# Designing a minibinder for a STAS domain protein

The target is a STAS domain-containing protein from Actinomycetes, possibly just one domain of it.

Target sequence: MTAEPMTAMLELPQLSGGRRRAAALVDAGHLPEDLSDASVTIDARQLLAGTESFADELVKILLLDRKAETLNVINVSDDFALFLEQAAKTHSVSRRLVVDRF

Its site includes two loop stretches, Q14 to G18 and L48 to T51, with helical residues R19, R20, R21, E52, S53 and F83. The binder is a helical protein of 94 residues.

Starting binder: SLEKEKERLKDDISNRFSILLKRYGKSGKLKFEFEPGKVDEEVIKKLKKLRKLIQSGKIAKYFKFKDEKEKEMVLEFLEDLSEDITEFLELVKQ

Predicted starting complex, target first:
């Protein structure tokens, strides 16, 4: 019997920069190290500005390292959405990234 | 082209730094403005100065922080910006 996938929620800080801070955000969410049967949602409603390296680190940690089935990012502006989409393309995980812009 | 890439990166750096100054900066303490367009020696000089201020930690005196968490957030973002300035300066050398 297959249980429903776990869904986890994270919220981006107003300034989302630095790879160390991206890792700390994920750690603070108390997420399992293995997310292969889970979907992760990131809410960007508070975001004023983000960086390419922060977006890249989120994609790497959640989709590559922890193997989440889906990374959903909601309430995100066009510029950070593009950073996320570029990161997912670079790591060949575009089909597992879902971005819902404002 | 290489010239367009320099201009894009300069504009990205300027916009992001302007957002930080508007939201967290002390009024009238640091003037950091670029006109859109060509990269010239004044742009290069200003960005070298900004990078030095960030890398030395002296940039912090130009900002107001509500608490230590906000200070860390702003300074970590500025570290990323410093890396982008370094990339810009490498493009200029080409």

All structures and outcomes here are model predictions, and experiments might show something different. Each mutant is made from the parent sequence, meaning the best design so far, and compared with it. Mutations are always in the binder.

## The arginine patch and the binder's scaffold

Problem: Binder E76, on helix 4, forms a salt bridge with target R20 and rests against R21. What happens with E to K at position 76?

Solution: A loss is predicted, and the mutant has no reliable placement on the target. Lysine probably turns attraction to these arginines into repulsion. E76 stays.

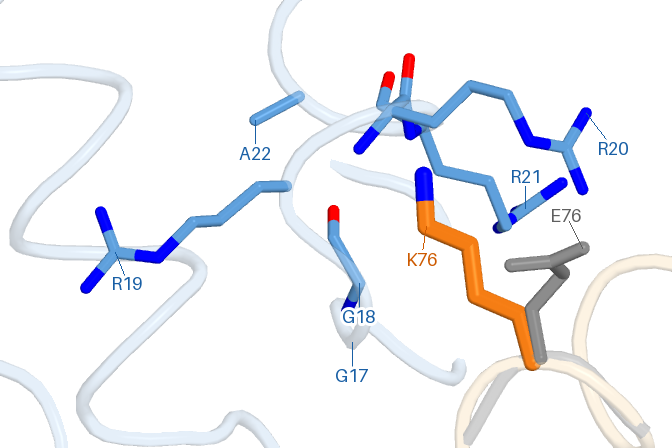
E to K at position 76, overlaid on the parent's pose near target R20 and R21, with the old side chain gray, the new one orange and target residues blue. Throughout, dashed lines are the polar contacts of just the one model drawn; the text counts only contacts that most of the models share.

Problem: Binder V43, on helix 2, makes no lasting contact with the target. What does V to T at position 43 do?

Solution: It brings a predicted gain and becomes the parent sequence. The binder adopts a different pose, yet T43 also stays clear of the target, so its contacts cannot explain the result.

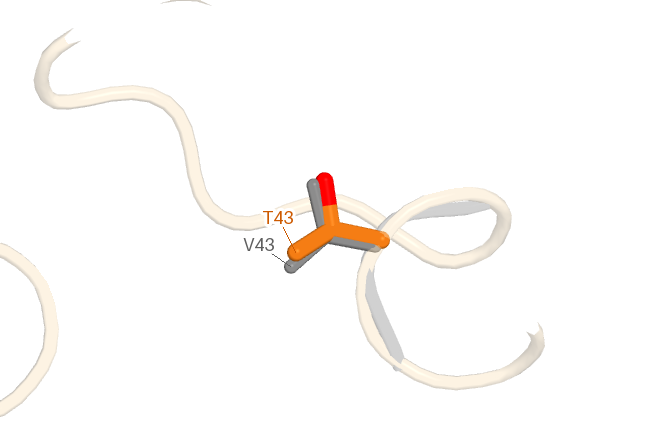
V to T at position 43, with the old binder overlaid on the new pose and no target residue near enough to draw.

## Around target L15 and A49

Problem: Binder I19, on helix 1, grazes target A49 and T51. How does I to L at position 19 fare?

Solution: The prediction is a loss, so I19 remains. Leucine packs against A49 and the pose shifts. Moving the side chain's branch point may nudge the helix out of its preferred position.

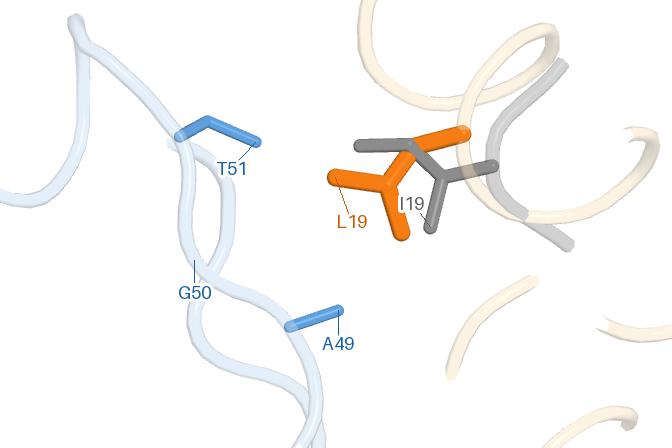
I to L at position 19, beside target A49, G50 and T51.

Problem: Binder Y24, on helix 1, lies against target L15. What follows from Y to V at position 24?

Solution: This mutant is a predicted loss, with no dependable pose, and is dropped. Valine may be too short to stand in for tyrosine beside L15.

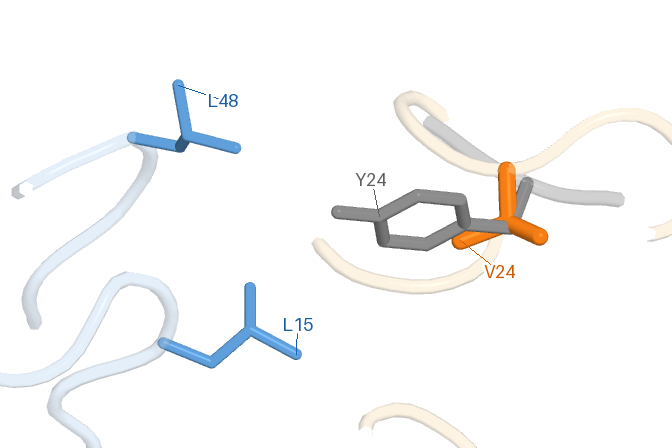
Y to V at position 24, overlaid on the parent's pose near target L15 and L48.

Problem: With binder Y24 still against target L15, what about Y to F at position 24?

Solution: A predicted loss leaves Y24 in place. Phenylalanine still meets L15, but the pose shifts. Binder R23 loses its hydrogen bond to the target's L48 backbone, and binder E87 its salt bridge to target R20. Both replacements lack tyrosine's hydroxyl, which may help position the helix, although it has no evident target partner in this parent.

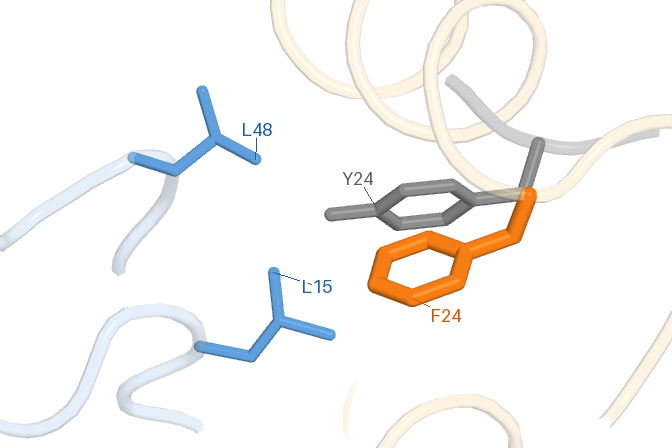
Y to F at position 24, beside target L15 and L48.

Problem: Binder F77, on helix 4, presses against target L15, G17 and R21. What is the effect of F to S at position 77?

Solution: The predicted loss is large, and no convincing pose emerges. Small, polar serine presumably cannot cover the surface that the ring does. F77 is kept.

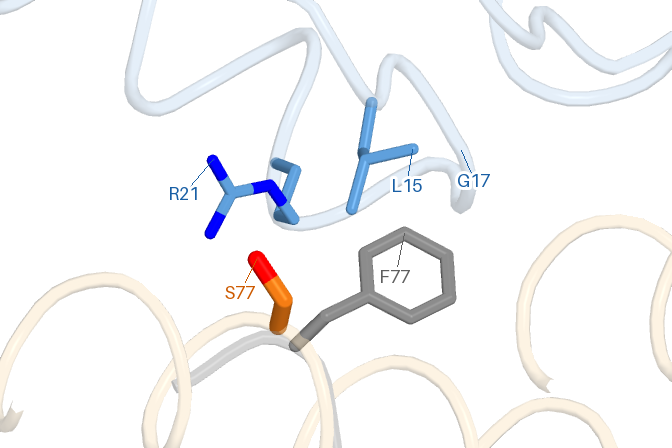
F to S at position 77, with target L15, G17 and R21.

## Helix 1 along the target's loops

Problem: Binder D12 hydrogen-bonds to target S53. How does D to W at position 12 turn out?

Solution: It is discarded as a predicted loss, with the binder's placement uncertain. Tryptophan cannot accept hydrogen bonds as aspartate does, and its bulk may crowd this polar spot.

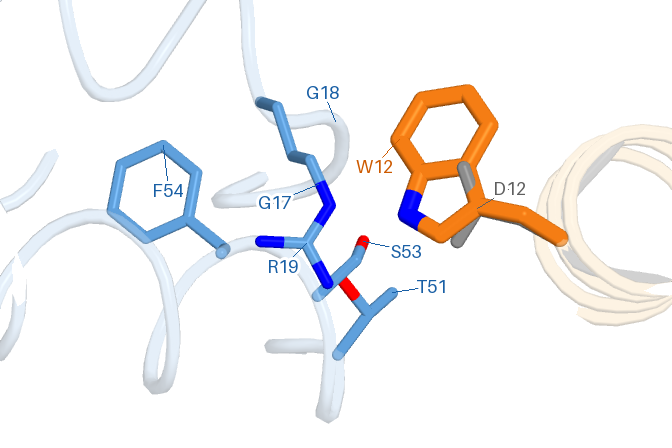
D to W at position 12, overlaid on the parent's pose near target G18, R19 and S53.

Problem: Binder R16 lies over target G17 and G18. What comes of R to Q at position 16?

Solution: A predicted gain makes this the parent sequence. Glutamine keeps both glycine contacts and hydrogen-bonds to target R21. Binder D12 now reaches target G18 and the R19 backbone, and binder I19 packs against target T51, though binder E87 loses its salt bridge to R20. Removing a positive charge near the target's arginines probably lets the helix settle better.

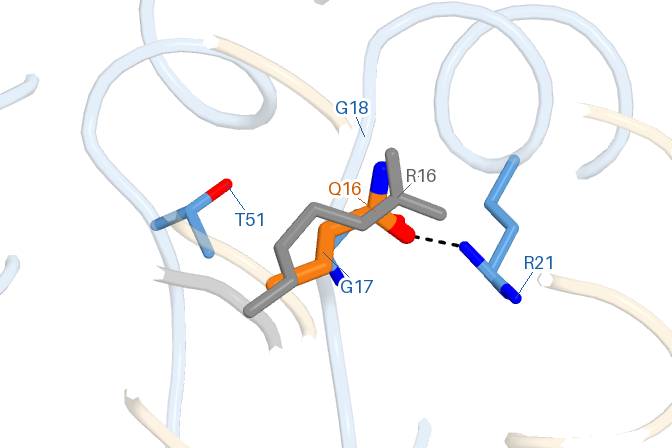
R to Q at position 16, with target G17, G18, R21 and T51.

Problem: Binder L20 only brushes target L15. What does L to F at position 20 bring?

Solution: The result is a large predicted loss, and L20 stays. The ring packs against target L15 and A49, and binder Y24 gains contact with L15. However, binder D12 loses target G18 and the R19 backbone, while binder Q16 loses its bond to R21. The added bulk seems to buy local packing at the cost of polar contacts along the helix.

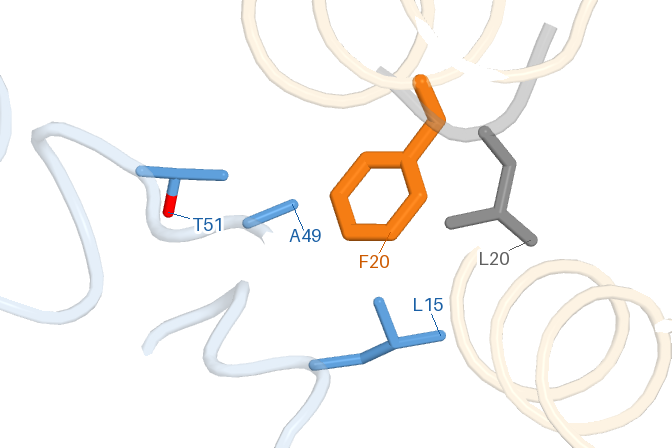
L to F at position 20, with target L15, A49 and T51.

Problem: Binder D12 now touches target G18 and hydrogen-bonds to S53 and the R19 backbone. What happens with D to I at position 12?

Solution: A large loss is predicted, so aspartate is retained. The binder takes another pose, with I12 against target D79 and F83. A hydrocarbon side chain cannot make the hydrogen bonds that probably anchor this part of the helix.

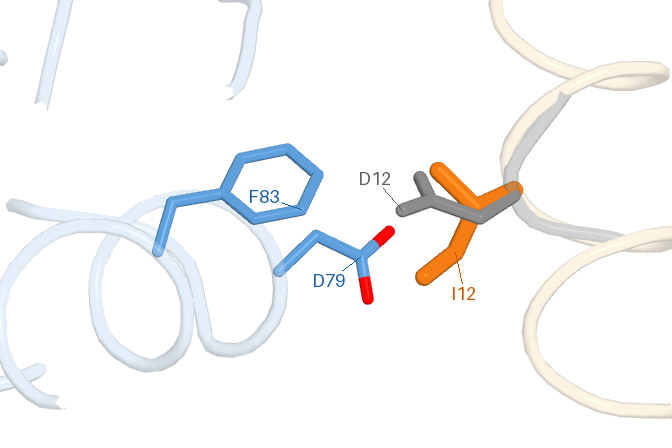
D to I at position 12, with the old binder overlaid on the new pose near target D79 and F83.

## Helix 4 against target Q14 and L15

Problem: Binder M73 nestles against target Q14, L15 and L48. How does M to Q at position 73 compare?

Solution: It gives a predicted loss and is set aside. Glutamine hydrogen-bonds to Q14 but gives up the packing. Binder I19 and Y24 gain contacts with target A49 and L15, while binder D12 leaves G18, and binder D80 and D84 lose salt bridges to target R20 and R21. A polar amide seems a poor match for the two leucines.

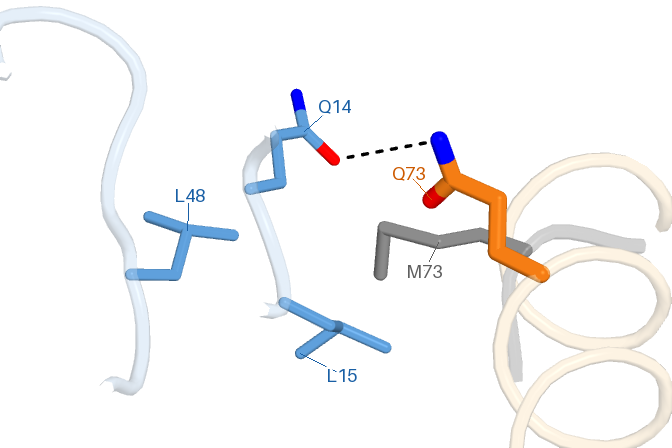
M to Q at position 73, with target Q14, L15 and L48.

Problem: Binder F77 contacts target L15, G17 and R21, and its backbone hydrogen-bonds to R21. What about F to I at position 77?

Solution: F77 stays, since the predicted loss is large and the mutant lacks a trustworthy pose. Taken with serine, this suggests that the broad, flat ring matters and hydrophobicity alone is insufficient.

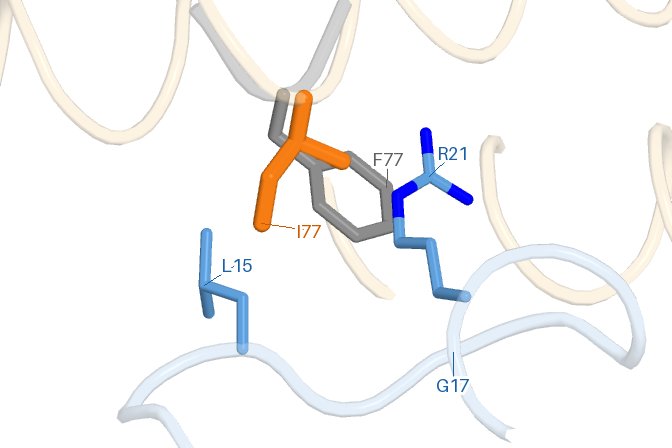
F to I at position 77, overlaid on the parent's pose near target L15, G17 and R21.

Problem: Binder M73 still meets target Q14, L15 and L48. What does M to L at position 73 do?

Solution: The prediction is essentially unchanged, and the parent sequence stands. Leucine packs against Q14 and L15, though not L48. Similar size and hydrophobicity probably make it an adequate substitute.

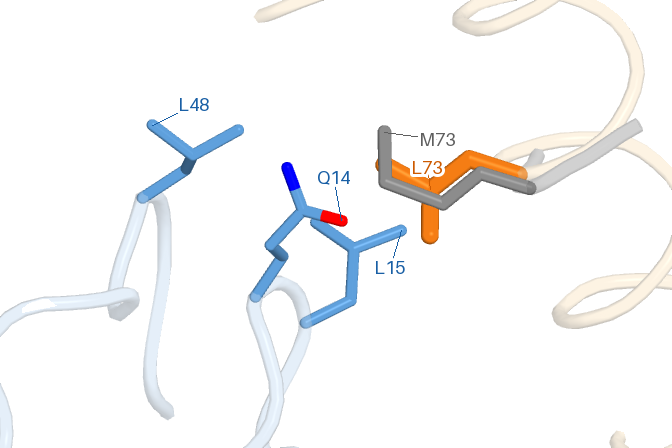
M to L at position 73, with target Q14, L15 and L48.

Problem: Starting from those same M73 contacts, how does M to F at position 73 fare?

Solution: Here the predicted loss is large, with no well-defined pose, so M73 remains. A space that accepts methionine or leucine may be too tight for a rigid ring.

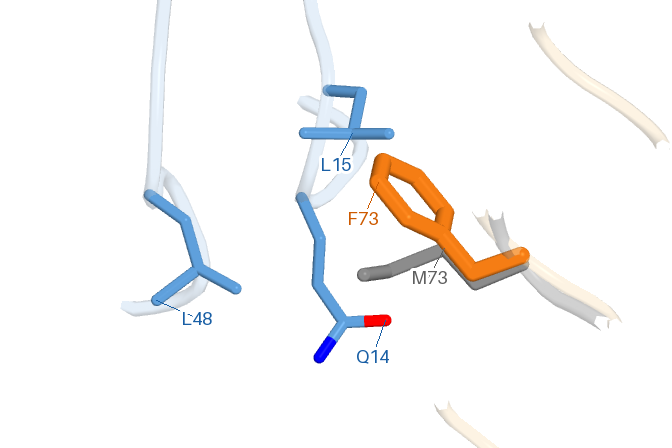
M to F at position 73, overlaid on the parent's pose near target Q14, L15 and L48.

## The edges of the site, near target E52 and L15

Problem: Binder E5, early in helix 1, has no persistent target contact. What follows from E to R at position 5?

Solution: A large predicted gain makes this the parent sequence. R5 has no persistent contact either, but the pose shifts. Binder R8 moves away from the like-charged target R19 and forms a salt bridge with target E52. Binder D12 trades G18 and the R19 backbone for a hydrogen bond to the E52 backbone, despite that residue's negative charge. The effect appears indirect, perhaps because a more positive helix end favors the region around E52.

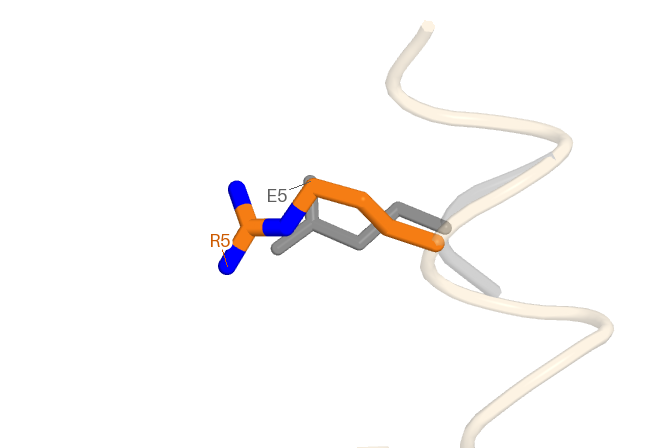
E to R at position 5, with the old binder overlaid on the new pose and no target residue within drawing range.

Problem: Binder D12 now bonds to the target's E52 backbone, sits near its charge and packs against target F83. What is the effect of D to N at position 12?

Solution: The mutant shows a large predicted loss and is not kept. Asparagine retains F83 and removes the like-charge pairing, but the backbone bond disappears. Binder Q16 shifts its packing from target T51 to G50, and binder I19 meets target L48. With tryptophan and isoleucine also faring worse, aspartate's strength as a hydrogen-bond acceptor probably outweighs the repulsion.

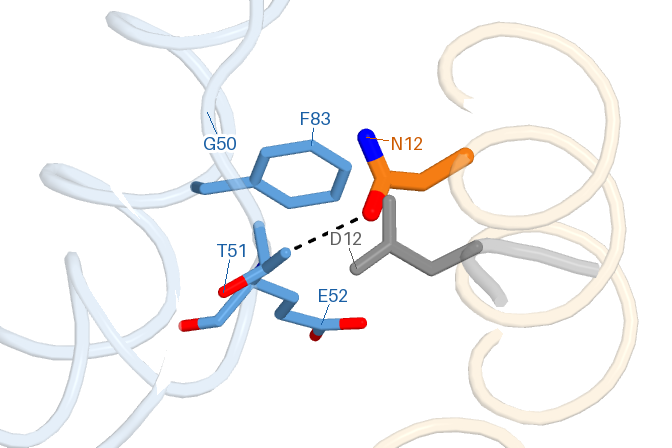
D to N at position 12, with target G50, T51, E52 and F83.

Problem: Binder V74, on helix 4, skims target L15. What comes of V to Y at position 74?

Solution: There is no appreciable predicted change, so V74 stays. Tyrosine packs against L15, and binder R8 and D12 pack against target Q86 and E52, with D12 no longer close to E52's charge. Meanwhile binder R23 loses target L48 and binder M73 loses Q14. These changes may roughly cancel.

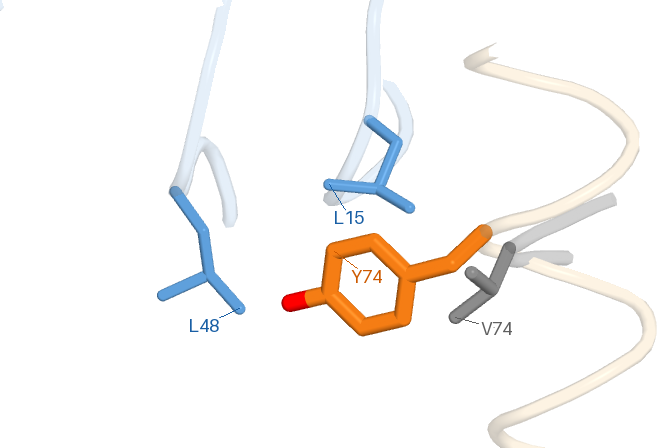
V to Y at position 74, beside target L15 and L48.

## What this target wants

The best design carries V to T at position 43, R to Q at position 16 and E to R at position 5. It shows a large predicted gain over the start, and its interface is modelled with confidence.

Final binder: SLEKRKERLKDDISNQFSILLKRYGKSGKLKFEFEPGKVDEETIKKLKKLRKLIQSGKIAKYFKFKDEKEKEMVLEFLEDLSEDITEFLELVKQ

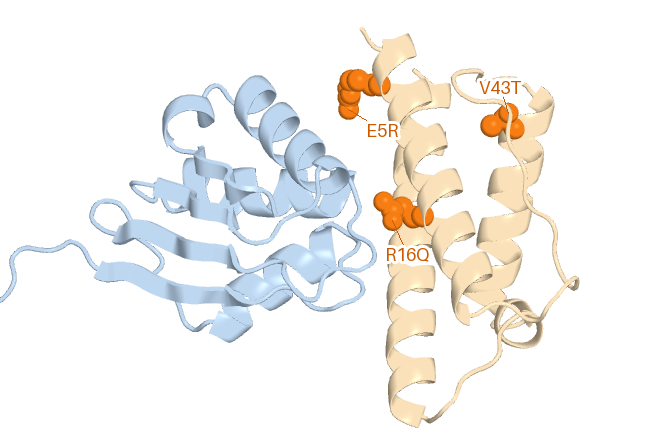
The final complex, with the target pale blue, the binder pale orange and the side chains that differ from the start as orange spheres.

On helix 4, the predictions favor an aromatic ring at binder F77, which covers target L15, S16, G17, A49 and T51. Beside it, position 73 suits a medium-sized, nonpolar methionine or leucine against target Q14 and L15. Acidic residues meet the target's arginines: binder E76 and D80 pair with R21, E83 with R20 and E87 with R19, while binder D84 hydrogen-bonds to target S53. Of these acids, only E76 is tested by mutation.

On helix 1, the predictions favor aspartate at position 12, bonded to the target's E52 backbone, and neutral glutamine at position 16, which in the final pose bonds to the G50 backbone and packs against T51. Binder R8 pairs with target E52, and binder R23 rests on L48. Binder I19, L20 and Y24 are preferred over the replacements tried, while R5 and T43 help without steady target contact.

The predictions argue against a positive charge at binder position 76, a smaller side chain at 77, phenylalanine at 20 or 73, glutamine at 73 and even a close mimic of aspartate at 12. They reward extra packing at one position less than keeping contacts intact along both helices.